# Design review: a minibinder for an Acidimicrobiia DUF5808 protein

The target is the DUF5808 domain-containing protein from Acidimicrobiia bacterium.

Target sequence: MRTTARTDKKSRSGNWKPLKILALGLVIAAVIKELRLPQEERTWHGALGGFVPYDFRMPTMDKVKHTFWDPEGSIIVDRVFGVGWTINLGAVVAKVRSLAG

Starting binder: SEEAEARFNNALIRIGVRALASILDRAPESGPDGRRVRMIVLMPLAQYRELASDGDVELHALIDRVERRAQ

The two are predicted to dock like this:
């Protein structure tokens, strides 16, 4: 664990920089995948290697809300816009409450 | 070491930025797919700028050039 003086600490990023840099590479890979498709086949969503989901369609407010707050859903869900997954906080809260009660 | 980490990270960033430039070369210049590609490219560029060490002036110049192309 590293922290340092001062202000530069506005963001508490540790030594995860190489991982974040590589994750941006997945965005690049997904865009290239779509551009290699004929225009009529481009949906701008799918999965890299059948594995890592991506979605570059315009997000709706309802999709954003349900991605972050769906107490009945999975804790790990597809990211609304971009590549990979994110956390459904609604499901996390529901899990925490279930353990407490 | 921290210097070696920074050089490694900047090398990865440089590869990524050059790949984004190549995407812009291939993308339609106009139409909805062209606009979508430019929009998508700007976000990783901003992230690369934040992650690139301040000392690599050439990398920041490259990021600036590619950003201008996407705008």
């Amino acid at each position: 664990m590293r922290t340092t003086a001062r202000t530069d600490k506005k963001s508490r990023s540790g030594n995860w920089k190489p991982l974040k840099i590589l994750a941006l590479g997945l965005v690049i890979a997904a865009v290239i995948k779509e551009l290699r498709l004929p225009q009529e086949e481009r949906t701008w969503h799918g999965a890299l290697g059948g594995f890592v989901p991506y979605d570059f369609r315009m997000p709706t407010m309802d999709k954003v809300k349900h991605t972050f707050w769906d107490p009945e859903g999975s804790i790990i869900v597809d990211r609304v816009f971009g590549v990979g997954w994110t956390i459904n906080l609604g499901a996390v809260v529901a899990k925490v409450r279930s353990l407490a009660g | 070491s921290e210097e070696a980490e920074a050089r490694f990270n900047n090398a990865l960033i440089r590869i990524g930025v050059r790949a984004l430039a190549s995407i812009l070369d291939r993308a339609p210049e106009s139409g909805p797919d062209g606009r979508r590609v430019r929009m998508i490219v700007l976000m990783p560029l901003a992230q690369y700028r934040e992650l690139a060490s301040d000392g690599d002036v050439e990398l920041h110049a490259l990021i600036d050039r590619v950003e201008r192309r996407a705008q």

All structures here are predictions, and every binding outcome is computed from them rather than measured.

## Helix 2 and the target's Trp44 and Leu24

Step 1 applies p.Arg36Val and p.Tyr48Phe to the starting binder, which serves as the reference, the best design so far. Binder Arg36 lies against target Trp44 and hydrogen-bonds to the target's Phe56 backbone, while Tyr48 touches target Leu24. The predicted effect is strongly negative, and neither mutation is kept. No reliable binding pose emerges, so losing the arginine's hydrogen bond is only a possible cause.

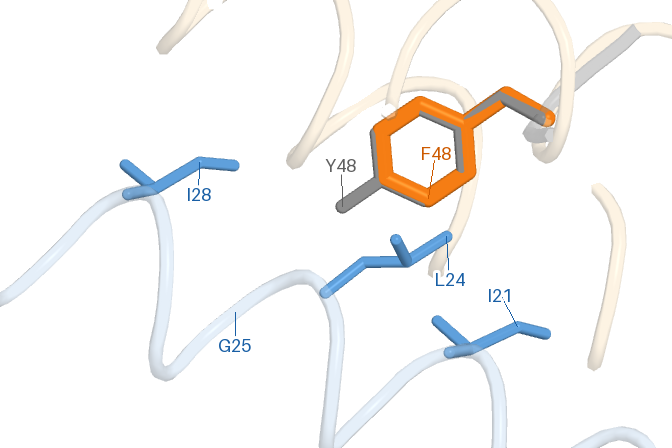
The p.Tyr48Phe site, with the old side chain gray, the new one orange, and target Ile21, Leu24, Gly25 and Ile28 blue. These views use one predicted model apiece and draw its polar contacts as dashes; only those that persist from model to model count as bonds in the text.

Step 2 pairs p.Tyr48Phe with p.Val37Leu, whose valine contacts target Leu35 and Trp44. The pair is predicted to be severely damaging and is dropped. Both positions retain their partners and Phe48 adds target Ile28, which binder Ile23 loses. Extra bulk at 37 or the missing hydroxyl at 48 may shift the helices.

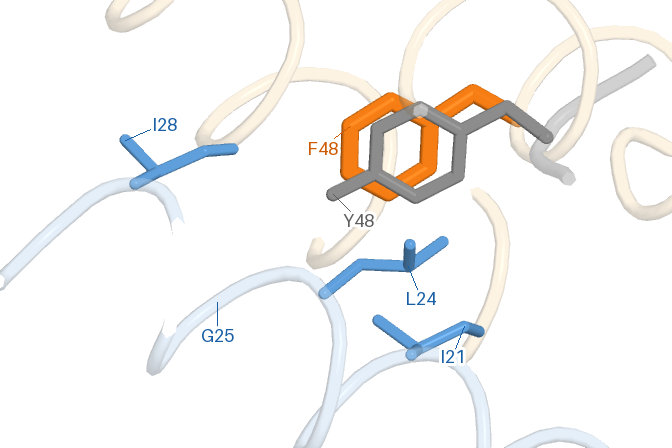
Binder p.Tyr48Phe beside target Ile21, Leu24, Gly25 and Ile28.

Step 3 combines p.Ile13Val and p.Asp33Leu. Ile13 touches target Ile21; Asp33 forms a salt bridge with target Arg42 and both touches and hydrogen-bonds to target Trp44. The mutations are predicted to impair binding, so the reference stands. Val13 still reaches its partner, but Leu33 keeps only the packing, and binder Ile23, Val37 and Ile40 lose contacts. The carboxylate probably helps position this end of the binder.

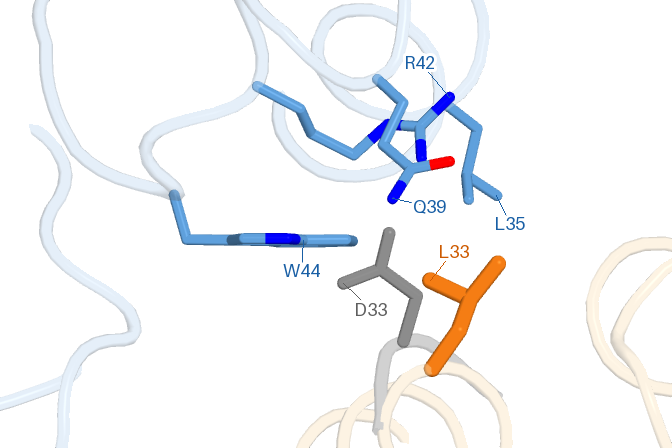
Binder p.Asp33Leu with target Leu35, Gln39, Arg42 and Trp44.

## Both helices, from the target's Ile21 to its loops

Step 4 introduces p.Leu12Lys, p.Val37Ala and p.Tyr48Gly, replacing side chains that meet target Ile21, the Leu35 and Trp44 pair, and Leu24, respectively. This is predicted to destabilize the complex greatly, and the set is discarded. The binder has no dependable placement, plausibly because a charge enters a nonpolar contact while other packing surfaces shrink.

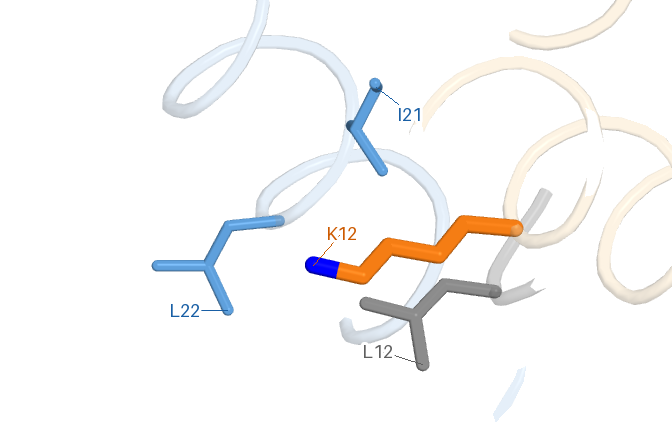
Binder p.Leu12Lys near target Ile21 and Leu22.

Step 5 makes p.Asn9Gly, p.Arg36Ile and p.Tyr48Leu. Asn9 rests on target Pro18 and Ile21, Arg36 on target Trp44 and Phe56, and Tyr48 on target Leu24. The predicted effect is sharply negative, leaving the reference unchanged. The pose is too uncertain to read, though glycine may loosen helix 1, and isoleucine cannot reproduce arginine's side-chain hydrogen bond.

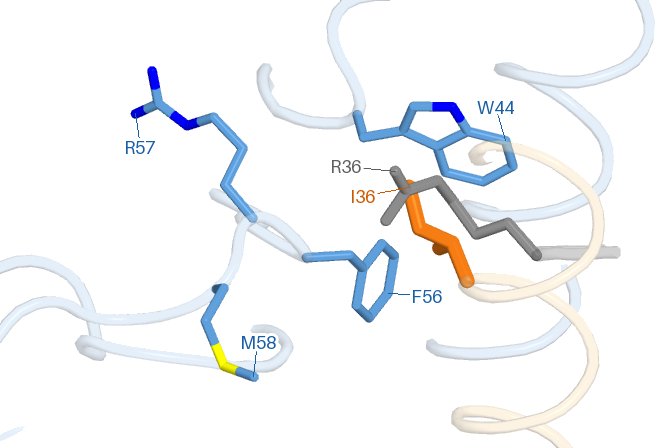
Binder p.Arg36Ile with target Trp44, Phe56, Arg57 and Met58.

Step 6 repeats p.Arg36Ile and p.Tyr48Leu alongside p.Phe8Leu, at a position without persistent target contact. This set is also predicted to be highly damaging and is rejected. Ile36 still touches target Trp44 and Leu48 target Leu24, but the hydrogen bond to target Phe56 is gone, and binder Asn9 and Ile13 leave target Ile21. Hydrophobic contact alone seems insufficient at one or both of positions 36 and 48.

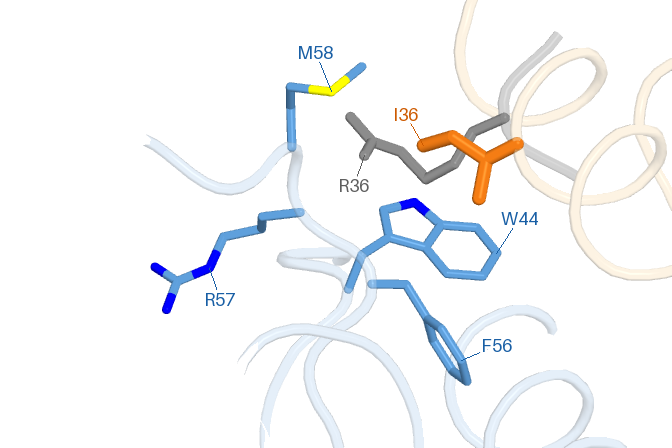
Target Trp44, Phe56, Arg57 and Met58 around binder p.Arg36Ile.

Step 7 tries p.Leu12Phe and p.Val37Ser, where leucine meets target Ile21 and valine meets target Leu35 and Trp44. The pair is predicted to impair binding severely and is not retained. Both new residues merely graze those partners. Serine is probably too small and polar for its patch, while the rigid phenyl ring may fit less well than leucine.

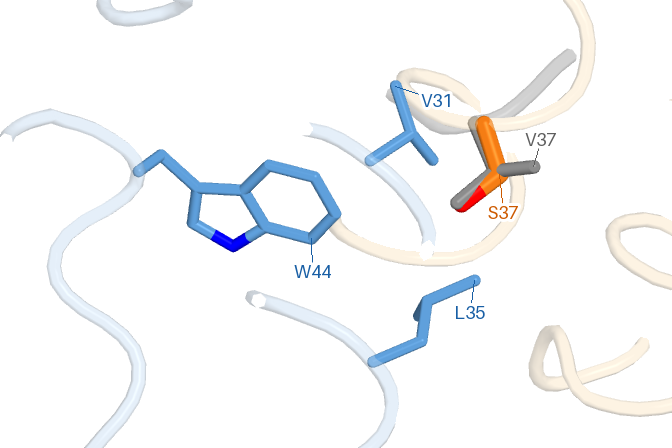
Binder p.Val37Ser beside target Val31, Leu35 and Trp44.

## Along the target helix from Lys17 to Leu35

Step 8 brings together p.Glu5Ala, p.Ile13Val and p.Gln47Glu. Glu5 has no regular partner, Ile13 touches target Ile21, and Gln47 touches target Leu24. The combination is predicted to be tolerated, with essentially no change, and does not replace the reference. Glu47 keeps that contact and adds a salt bridge to target Lys20, while binder Val13 and Asn9 disengage from target Ile21. Gain and loss may cancel.

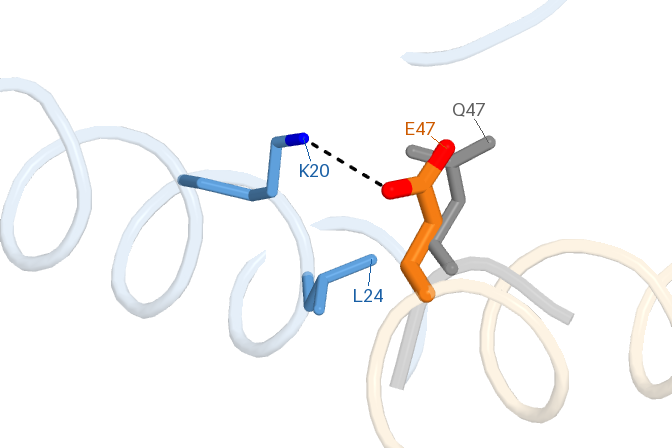
Binder p.Gln47Glu with target Lys20 and Leu24.

Step 9 comprises p.Asp33Glu, p.Val37Trp and p.Leu51Phe. Asp33 and Val37 engage the target's Leu35, Arg42 and Trp44 cluster, and Leu51 lies along target Lys17 and Lys20. The predicted effect is strongly negative, and all three are set aside. No trustworthy pose remains. Every replacement is larger, so crowding is plausible, but no single mutation can be blamed.

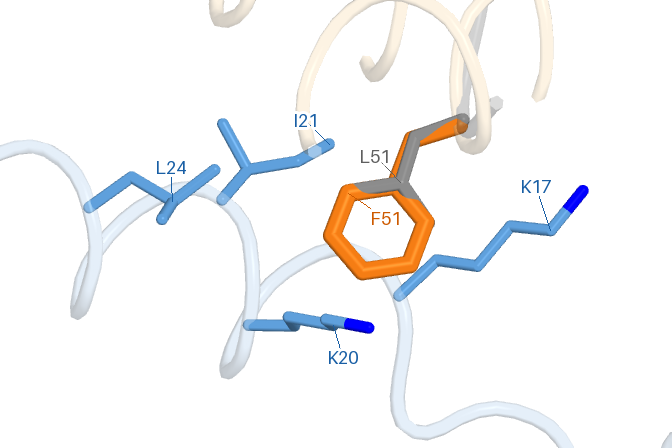
Binder p.Leu51Phe, overlaid on the reference pose, with target Lys17, Lys20, Ile21 and Leu24.

Step 10 tests p.Leu20Lys and p.Pro44Glu. Leu20 contacts target Ile28, and Pro44 brushes target Leu24 and Val27. The mutations are predicted to destabilize the complex severely and go no further. The binding geometry becomes uncertain, perhaps because both charges would have to shed water against a nonpolar surface.

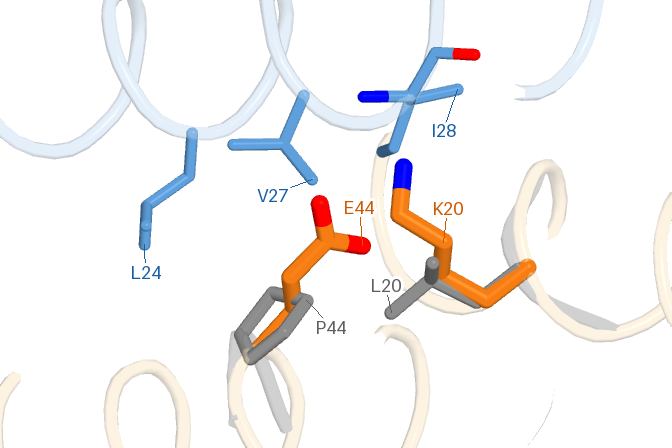
Binder p.Pro44Glu and p.Leu20Lys, overlaid on the reference pose, with target Leu24, Val27 and Ile28.

Step 11 uses p.Leu20Phe and p.Tyr48Leu, at positions touching target Ile28 and Leu24, respectively. They are predicted to impair binding, and the reference holds. Both contacts survive, and binder Pro44 settles against target Leu24, so the contacts do not explain the decline.

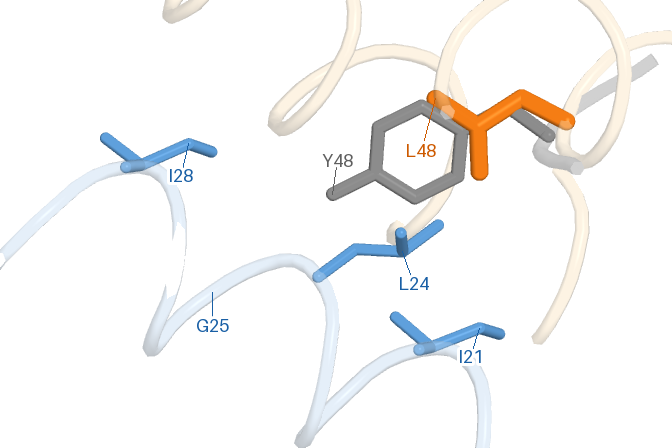
Binder p.Tyr48Leu beside target Ile21, Leu24, Gly25 and Ile28.

Step 12 alters helix 1 with p.Asn9Gly, p.Ile23Phe and p.Arg26Tyr. Asn9 meets target Pro18 and Ile21; Ile23 nestles among target Ile28, Val31 and Ile32, the last of which Arg26 skims. The trio is predicted to be very damaging and is dropped. With no reliable pose, an oversized ring at 23 and a more flexible helix remain conjectures.

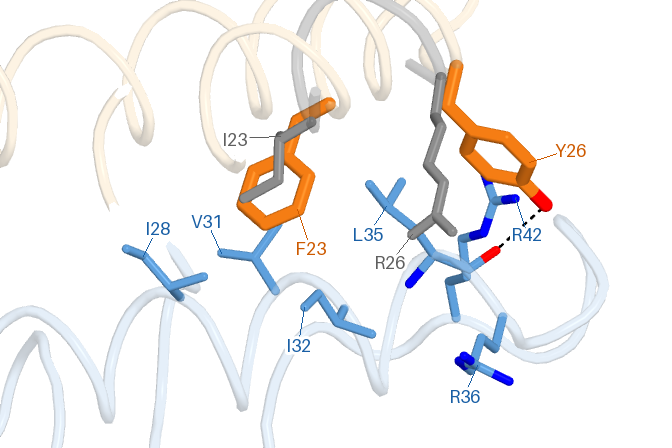
Binder p.Ile23Phe and p.Arg26Tyr with target Ile28, Val31, Ile32 and Leu35.

## Helix 2 and the target's Phe56, Phe81 and Leu24

Step 13 joins p.Arg36Asp, at the contact with target Trp44 and Phe56, to p.Gln47Met, at target Leu24. The predicted effect is heavily negative, so neither carries forward. Met47 preserves its contact, but Asp36 has no lasting partner. Binder Asp33 also loses its salt bridge, and Ala19 and Ile23 leave target Ile28. Aspartate likely lacks the reach and hydrogen-bond donors this site favors.

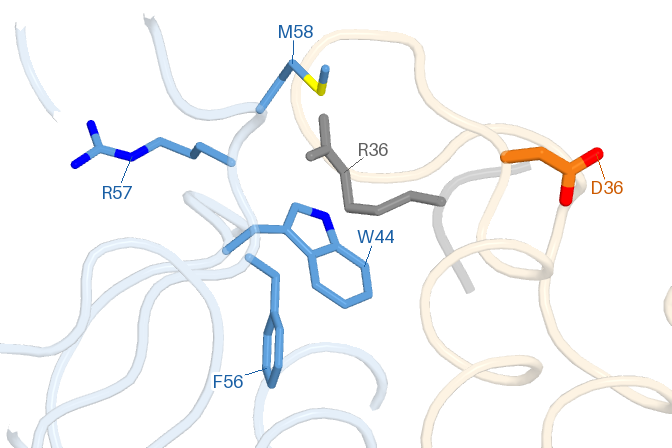
Binder p.Arg36Asp with target Trp44, Phe56, Arg57 and Met58.

Step 14 makes p.Ser22Asp and p.Met43Ile, where neither original residue consistently touches the target. The pair is predicted to improve binding and becomes the reference. Ile43 now meets target Phe81, and binder Pro44 rests against target Leu24 and Val27. Asp22 makes no steady contact, and binder Arg26 approaches the like-charged target Arg36. Added nonpolar packing may outweigh that repulsion, although neither mutation is tested alone.

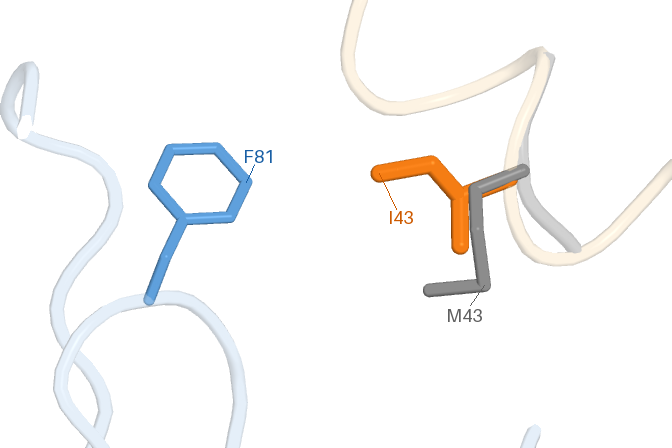
Binder p.Met43Ile beside target Phe81.

Step 15 adds p.Gln47Ser and p.Tyr48Gly to this new reference, in which both residues touch target Leu24 and Tyr48 also reaches target Ile21. They are predicted to destabilize the complex greatly and are discarded. The binder cannot be placed with confidence, probably because the smaller residues leave this hydrophobic patch uncovered.

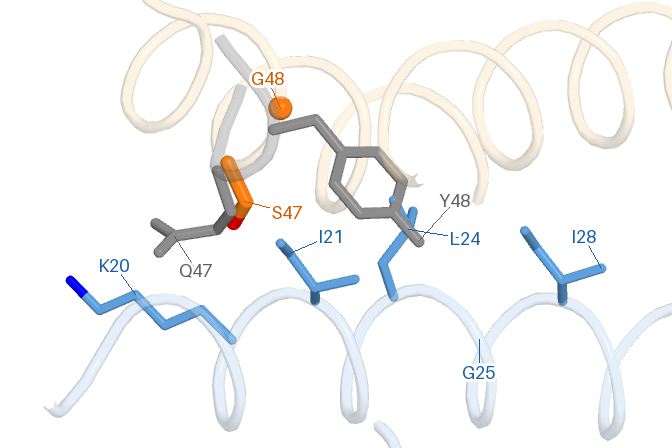
Binder p.Tyr48Gly and p.Gln47Ser with target Lys20, Ile21, Leu24, Gly25 and Ile28.

## The surface around the target's Gly25 and Ile28

Step 16 combines p.Gly16Leu, p.Leu20Phe and p.Pro44Ala. Gly16 scarcely reaches target Ile28, Leu20 sits against it, and Pro44 contacts target Leu24 and Val27. The set is predicted to be advantageous and is kept. Leu16 spans target Ile21, Gly25 and Ile28, Phe20 covers target Val27 and Ile28, and binder Tyr48 gains hydrogen bonds to the target backbone at Ile21 and Gly25. Ala44 gives up the proline's contacts, and binder Ile40 loses target Trp44. Leucine plausibly fills the hollow over the target's glycine, and alanine may regularize helix 2, but the contributions cannot be separated.

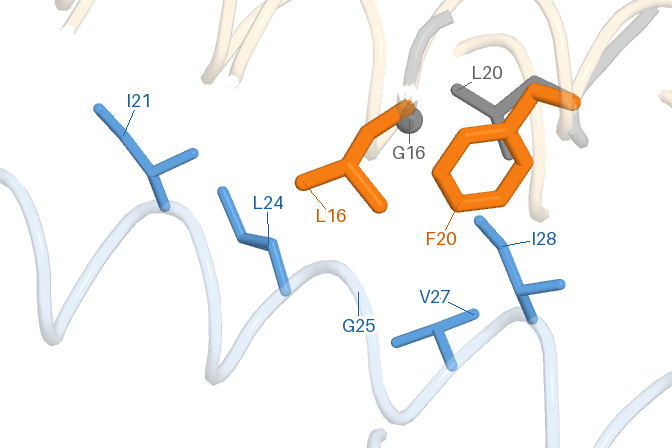
Binder p.Gly16Leu and p.Leu20Phe with target Ile21, Leu24, Gly25, Val27 and Ile28.

## The interface as a whole

The best design overall carries p.Gly16Leu, p.Leu20Phe, p.Ser22Asp, p.Met43Ile and p.Pro44Ala. Together they are predicted to improve binding over the start, with a confidently modelled interface.

Final binder: SEEAEARFNNALIRILVRAFADILDRAPESGPDGRRVRMIVLIALAQYRELASDGDVELHALIDRVERRAQ

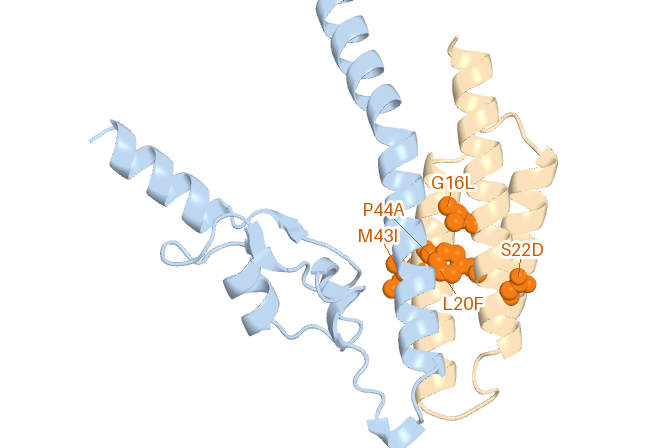
The final complex, with the target pale blue, the binder pale orange, and side chains that differ from the start as orange spheres.

The predictions favor broad nonpolar coverage of the target helix from Ile21 to Leu35, supplied by binder Leu12, Ile13, Leu16, Phe20, Ile23, Val37 and Ile40. Binder Met39 and Ile43 extend this packing to target Phe81.

They also favor a few polar anchors: aspartate at binder position 33 for target Arg42 and Trp44, arginine at 36 for target Trp44 and the Phe56 backbone, and tyrosine at 48, which both packs and hydrogen-bonds in the final model. Every variant replacing one of these is predicted to impair binding, though each carries other mutations too. Glutamate appears tolerated at 47, beside target Lys20.

With the same caution about combined mutations, the predictions disfavor charges at binder positions 12, 20 and 44, glycine at 9 or 48, aromatic bulk at 12, 23 or 51, and either enlarging or shrinking the valine at 37.